Biochemist: The target is the DNA-binding transcriptional regulator YiaG from Rhizobiaceae: MTHEPTHSETIRTAMATLGLNQPRFADELGVDQGTVSKWINGKANPSGPVLKLIDRLLADHESQAMAEASE

The starting binder is an antibody Fv: VH: QVQLVQSGAEVKKPGSSVKVSCKASGGTSSFYPVSWVRQAPGQGLEYLGEVLPYFGHANYNKKFKGRVTITADKSTSTAYMELSSLRSEDTAVYYCARFDNSVRDGGTALDYWGQGTMVTVSS VL: DVVMTQSPLSLPVTLGQPASISCRSSQSLLYFDGDTYLNWFQQRPGQSPRRLIYKASNRASGVPDRFSGSGSGTDFTLKISRVEAEDVGVYYCMQDMHIPSTFGQGTKLEIK

Computed backbone of the complex, before any changes:
């Protein structure tokens, strides 16, 4: 069964990939912890700019992980 | 696999500053927060603060805010902790640590600690 | 900053007997999804600390099953079902829910 990720699943996956718990994830994005909590429990949606920032962090993470693995 | 290697021991005079380095190597070395923890002789662990991996934002224990600066250089996979206005009470072993709290592994949590750097503050 | 309070601070135990260490947080460590950001660390004499328990009740890799953690919210317990000689050391709780992270004072476990 194909499943489209919810905002909560997307945010949790990003947090896990980046190795950040909720307060550190919020801090990296420049938002407060309550904002991340609202995204996770469906009370609010991340803005377009925030989603682009998350994508940028994930891309930077992947590039660094690949570079370090080749050493 | 990941190793955190700290700079060597330091002896400092009161009123001066110390800067301890923590270089990460092997595996996934630069994309988790780097935390700094100290332990005075015969005393417990004391959290100093952390630097976050992407934008270099640092968070500090209130006790040390104003005297501690924690930074990172991603190009060298090295974090730094600088403590200023040193006092004899700052004599301690200073550790860097990385806490990999990957939720995706169903709760497997790895932590990596540096070997510790002894900082002695004496006249 | 969140205050973590451990009890007892000194714990002499007979080999083979159980041990129990309490930790109380000045603020809740419960996250919205039911995870609780409480860790237990062990520091053997002369060594760097190592994590035993994360998220209140999960054993870290390589930690013997005689170690268990429990609790939620503000009250937590680390138990050792049968103390062995290698368990001598100092045990710390640490929260990483609130910034900055904070440690308890430590509990020194000794064989009597």
């Amino acid at each position: 069964m194909t499943h489209e990720p919810t905002h909560s699943e997307t945010i949790r996956t990003a947090m896990a990939t980046l190795g950040l718990n909720q307060p550190r994830f919020a801090d990296e994005l420049g938002v407060d912890q309550g904002t991340v909590s609202k995204w996770i429990n469906g009370k609010a949606n991340p803005s377009g700019p925030v989603l682009k920032l998350i994508d940028r962090l994930l891309a930077d993470h992947e590039s660094q992980a690949m570079a370090e693995a080749s050493e | 696999q990941v190793q955190l290697v700290q700079s060597g021991a330091e002896v400092k005079k009161p009123g001066s500053s110390v800067k301890v380095s923590c270089k990460a190597s092997g595996g996934t070395s630069s994309f988790y927060p780097v935390s700094w923890v100290r332990q005075a002789p015969g005393q417990g662990l004391e959290y100093l603060g952390e630097v976050l991996p992407y934008f270099g934002h640092a968070n500090y224990n209130k006790k040390f805010k104003g005297r501690v600066t924690i930074t990172a250089d991603k190009s060298t996979s090295t974090a730094y902790m600088e403590l200023s206005s040193l006092r004899s009470e700052d004599t301690a072993v200073y550790y860097c640590a990385r806490f990999d709290n990957s939720v995706r592994d169903g709760g497997t949590a790895l932590d990596y600690w540096g070997q510790g750097t002894m900082v002695t503050v004496s006249s | 900053d969140v205050v973590m309070t451990q009890s007892p601070l000194s714990l002499p135990v007979t080999l083979g007997q159980p041990a129990s260490i309490s930790c109380r947080s000045s603020q809740s460590l419960l996250y919205f999804d039911g995870d609780t950001y409480l860790n237990w660390f062990q520091q053997r004499p002369g060594q760097s600390p190592r994590r035993l328990i994360y998220k209140a009740s999960n054993r870290a890799s390589g930690v013997p099953d005689r170690f268990s953690g429990s609790g939620s919210g503000t009250d937590f317990t680390l138990k050792i079902s049968r103390v062995e000689a290698e368990d001598v050391g100092v045990y710390y709780c640490m929260q990483d829910m609130h910034i900055p992270s904070t440690f308890g004072q430590g509990t020194k476990l000794e064989i009597k």

Where is the site?

Structural biologist: It centres on the target's loop G19 to N21 and the following helix, which carries R24, D27 and E28. Neighbouring helices contribute residues such as S37, L57, D60 and Q64. All structures and outcomes here are computational predictions, not measurements. Binder residues are marked heavy or light and numbered sequentially along each chain.

Biochemist: The starting design has no reliable pose, so the partners of heavy S30 are unknown. Does the heavy S30R variant show enhanced affinity over the start?

Structural biologist: No, predicted affinity is comparable, and the start remains the running best. The arginine lies against target Q64 and forms a salt bridge with E68, to no evident benefit.

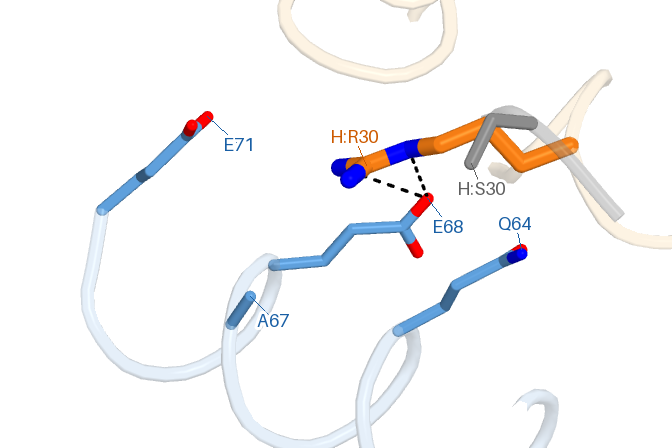
Heavy S30R, with the old side chain gray, the new one orange, and target Q64, A67, E68 and E71 blue. Dashes in these pictures mark polar contacts in a single prediction; the text counts only contacts that most of the models share.

Biochemist: Tell me whether heavy L52P, at another position without known contacts, affects binding.

Structural biologist: It doesn't appear to in the predictions, so leucine stays. The proline, in CDR-H2, only grazes target D27 and E28, probably too lightly to matter.

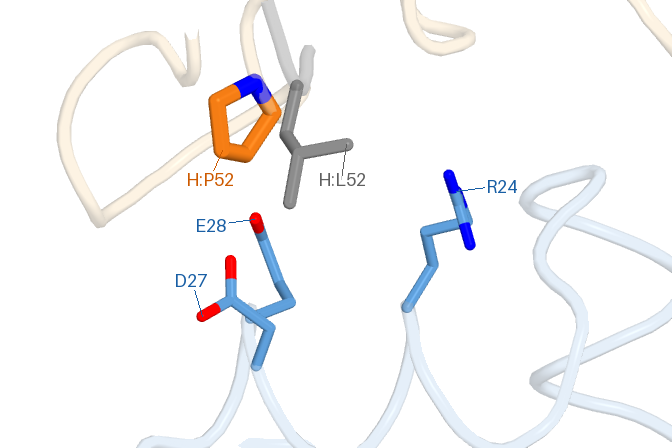
Heavy L52P with target R24, D27 and E28.

Biochemist: Heavy V34 in CDR-H1 also has no assigned partner. Does V34I render the binder less effective?

Structural biologist: No, it is predicted to be about equally effective, and valine stays. The binder still has no dependable placement, leaving no contacts to interpret.

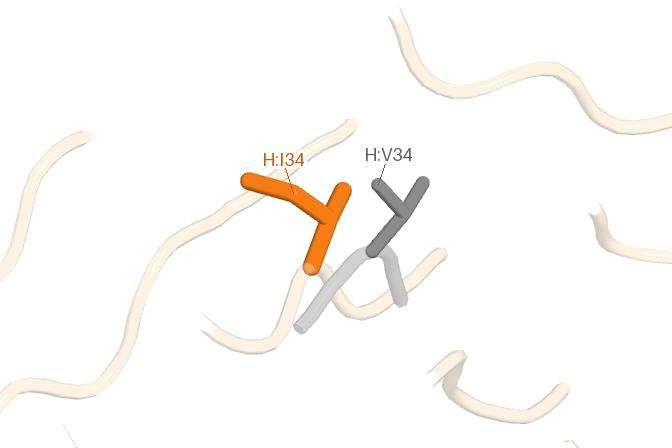
Heavy V34I, with no target residue near enough to draw.

Biochemist: Back at heavy L52, whose contacts remain unknown, estimate whether L52K improves, impairs or maintains binding.

Structural biologist: It likely improves predicted binding, and becomes the running best. The lysine rests against target L20, R24 and E28 and forms a salt bridge with D27. Unlike leucine or proline, it offers this acidic patch a positive charge, which may help settle the pose.

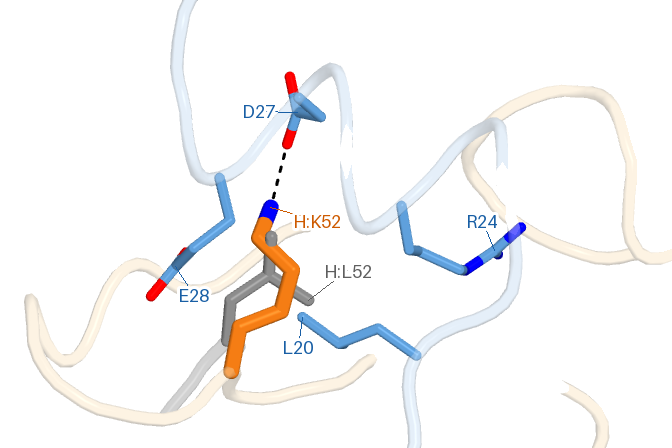
Heavy L52K with target L20, R24, D27 and E28.

Biochemist: Heavy E50 in CDR-H2 forms a salt bridge with target R24. Does the E50R variant show enhanced affinity over the running best?

Structural biologist: No, predicted affinity is greatly diminished, so glutamate stays. The variant has no trustworthy pose. Reversing the charge presumably turns attraction to target R24 into repulsion.

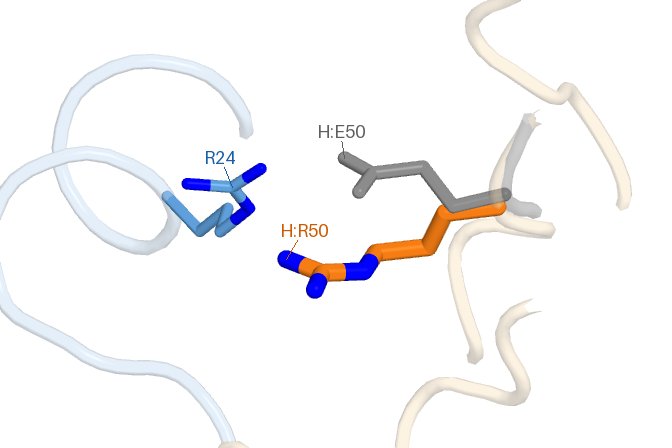
Heavy E50R laid onto the earlier design's pose, with target R24.

Biochemist: Light I99 in CDR-L3 sits against target R24 and D27. Tell me whether I99Y affects binding.

Structural biologist: It seems to: modelled binding weakens sharply, and isoleucine is kept. No reliable pose emerges, so I can only suggest that the larger ring crowds the helix around target R24.

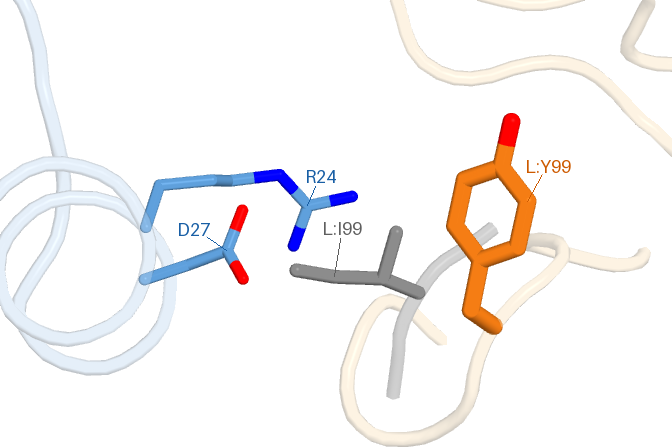
Light I99Y laid onto the earlier design's pose, with target R24 and D27.

Biochemist: Light Y37 in CDR-L1 leans on target N21 and P23. Does Y37D render the binder less effective?

Structural biologist: No, it is predicted to be far more effective, and the replacement is carried forward. The aspartate hydrogen-bonds to target N21. Light F32 moves from target G34 onto S37, K38 and N41, while heavy P33 loses its packing with target G19, and light D33 with target Q22. A compact hydrogen-bond acceptor may suit the asparagine and let the loop reseat.

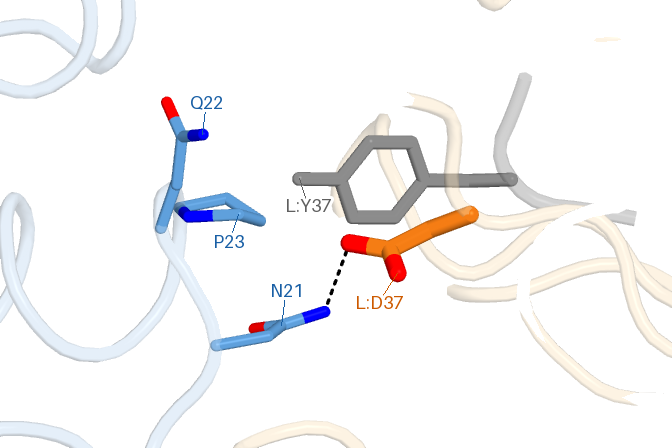
Light Y37D with target N21, Q22 and P23.

Biochemist: Heavy N101 in CDR-H3 just brushes target N21. Estimate whether N101T improves, impairs or maintains binding.

Structural biologist: It likely improves computed binding, giving a new running best. Threonine only skims target G19 and N21. Elsewhere, heavy S30 gains a hydrogen bond to target Q64 as heavy F31 leaves that residue, and heavy K52 loses its salt bridge to target D27. These contacts don't clearly explain the gain.

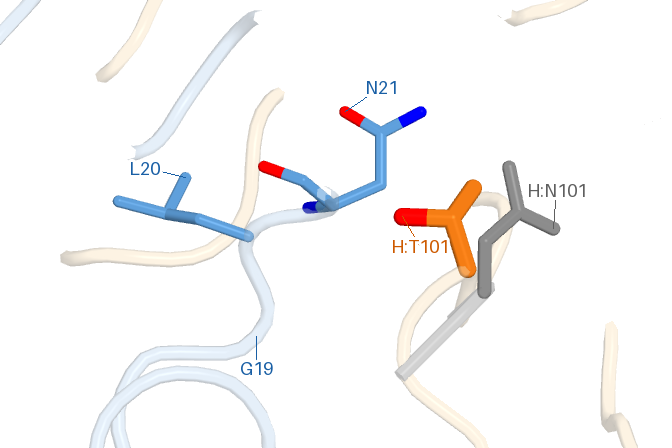
Heavy N101T with target G19, L20 and N21.

Biochemist: Heavy K52 now lies along target L20, R24 and E28, with a hydrogen bond to the R24 backbone and a salt bridge to E28. Does the K52Y variant show enhanced affinity?

Structural biologist: No, predicted affinity is much diminished, so lysine stays. Tyrosine touches target R24, D27 and E28 but makes neither polar interaction, which is probably the cost. Heavy F31 also loses target L18, and light F32 loses target K43 and its backbone hydrogen bond to S37.

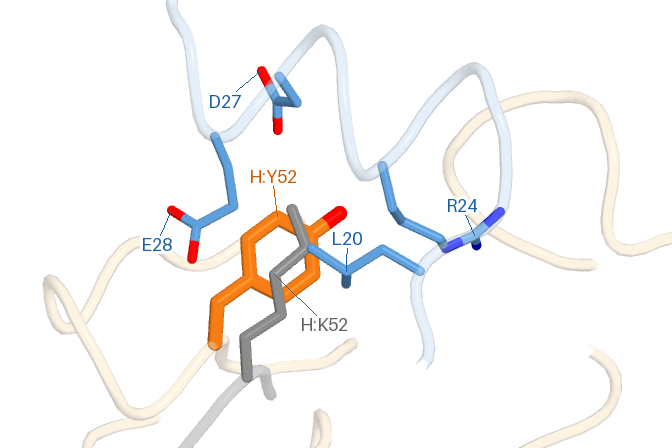
Heavy K52Y with target L20, R24, D27 and E28.

Biochemist: Light S101 in CDR-L3 hydrogen-bonds to target R24. Tell me whether S101Q affects binding.

Structural biologist: It seems to: predicted binding weakens greatly, and serine stays. Glutamine hardly meets target R24. Heavy N59 gains a hydrogen bond to target D27, but heavy F31 and Y54 come away from target D60. The longer side chain may fit poorly and shift the binder.

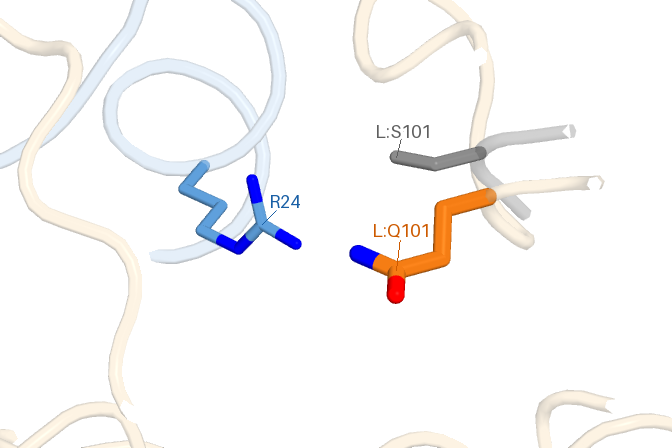
Light S101Q with target R24.

Biochemist: Heavy R104 in CDR-H3 makes only glancing contact with target R12, T13 and A16. Does R104L render the binder less effective?

Structural biologist: Yes, it is predicted to be less effective, so arginine is retained. Leucine settles against target R12 and A16, and heavy F31 regains target Q64. However, light D33 loses its hydrogen bond to target Q22 and its packing with I40 and N41. Those losses may outweigh the local gain.

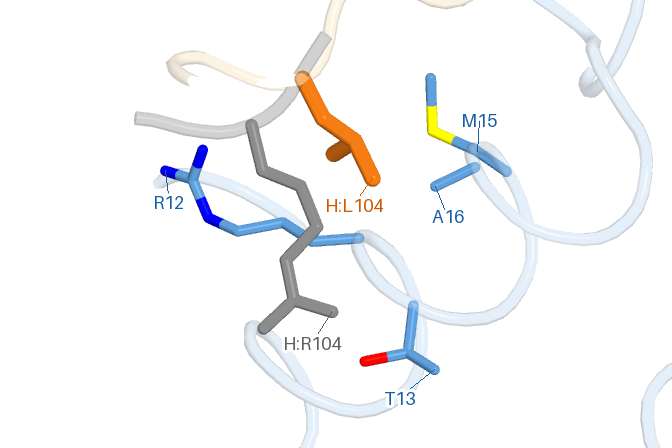
Heavy R104L, with the old binder laid onto the new pose, beside target R12, T13, M15 and A16.

Biochemist: Heavy K52L restores the starting residue where lysine engages target L20, R24 and E28. Estimate whether it improves, impairs or maintains binding.

Structural biologist: It likely impairs modelled binding severely, and lysine stays. Leucine contacts target R24, D27 and E28 without the salt bridge or hydrogen bond. Heavy F31 trades target L18 and D60 for Q64 and A65, heavy Y32 loses target L18, and heavy P53 picks up target L20. As with tyrosine, packing alone seems a poor substitute for the charged amine.

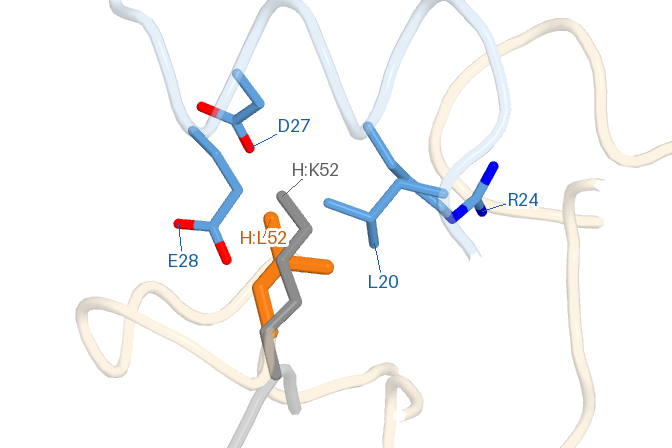
Heavy K52L with target L20, R24, D27 and E28.

Biochemist: Heavy Y32 in CDR-H1 covers target L18 and G19. Does the Y32N variant show enhanced affinity over the running best?

Structural biologist: No, computed affinity is comparable, so tyrosine remains. Asparagine touches target G19 and hydrogen-bonds to its backbone, while heavy E50 loses its packing against target R24. The new bond may offset the missing ring.

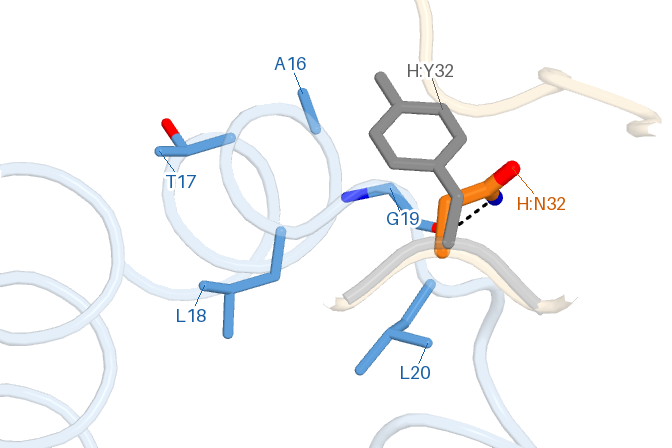
Heavy Y32N with target A16, T17, L18, G19 and L20.

Biochemist: Returning to light S101 and its hydrogen bond with target R24, tell me whether S101E affects binding.

Structural biologist: It seems to: predicted binding becomes far weaker, and serine is kept. Glutamate does form a salt bridge with target R24, and heavy T101 gains contact with that arginine and hydrogen bonds to the target G19 backbone. Yet light I99 loses target P23 and R24. Since glutamine also fares badly, size probably matters more here than charge.

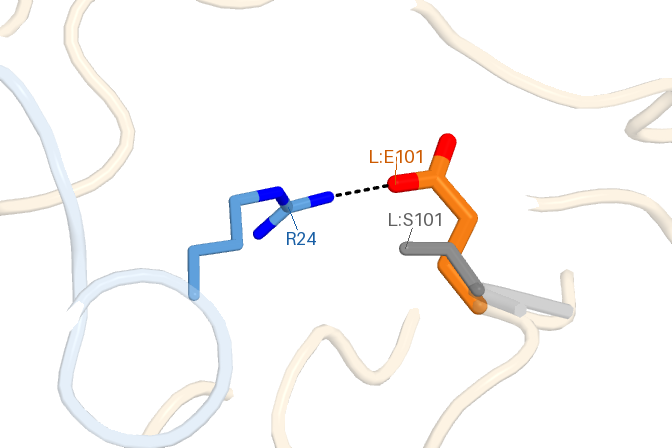
Light S101E with target R24.

Biochemist: Light D37 hydrogen-bonds to target N21. Does D37S render the binder less effective?

Structural biologist: Yes, less effective by prediction, so aspartate stays. Serine scarcely reaches target N21. Heavy T101 gains a hydrogen bond to the target G19 backbone, but light D33 loses one to target S37, and light D96 loses its salt bridge with target R24. Removing tyrosine's bulk seems not to be the whole story: aspartate's reach or charge probably contributes.

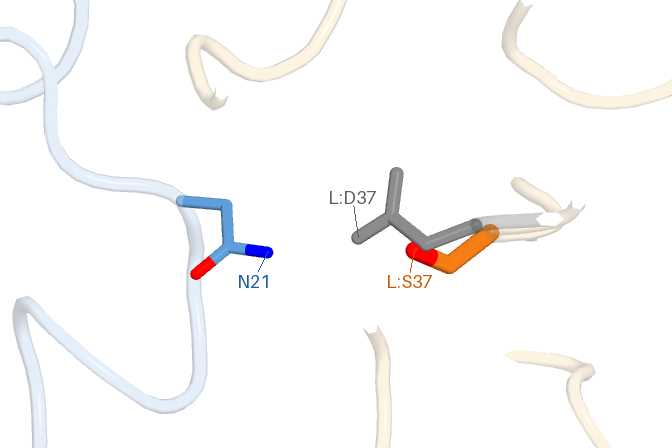
Light D37S with target N21.

Biochemist: Which design is best overall?

Structural biologist: The one carrying heavy L52K, heavy N101T and light Y37D: VH: QVQLVQSGAEVKKPGSSVKVSCKASGGTSSFYPVSWVRQAPGQGLEYLGEVKPYFGHANYNKKFKGRVTITADKSTSTAYMELSSLRSEDTAVYYCARFDTSVRDGGTALDYWGQGTMVTVSS VL: DVVMTQSPLSLPVTLGQPASISCRSSQSLLYFDGDTDLNWFQQRPGQSPRRLIYKASNRASGVPDRFSGSGSGTDFTLKISRVEAEDVGVYYCMQDMHIPSTFGQGTKLEIK

It is predicted to bind far better than the start, with moderate confidence in the modelled interface.

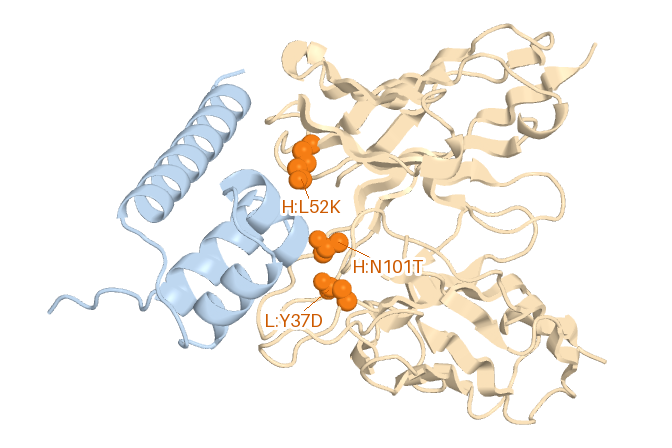
The whole final complex, with the target pale blue, the binder pale orange and the side chains that differ from the start as orange spheres.

Biochemist: What does this target want from a binder?

Structural biologist: The predictions favor a closely fitted polar centre. Target R24 is held by acidic heavy E50 and light D96, a small hydroxyl at light S101 and an aliphatic side chain at light I99. Lysine at heavy 52 complements the acidic patch around target E28, and aspartate at light 37 suits target N21. Threonine is preferred to asparagine at heavy 101, for unclear reasons.

Around that centre, aromatic heavy F31, Y54 and F55 gather on target L57, while light Y31, F32 and D33 cover the surface around target Q22, S37 and N41, though no variant tests these positions. Heavy 32 accepts either tyrosine or asparagine.

The predictions disfavor arginine at heavy 50, uncharged replacements at heavy 52, leucine at heavy 104, tyrosine or serine at light 37, a bulky ring at light 99 and longer side chains at light 101. Even a new salt bridge can accompany weaker predicted binding when the surrounding fit is disturbed.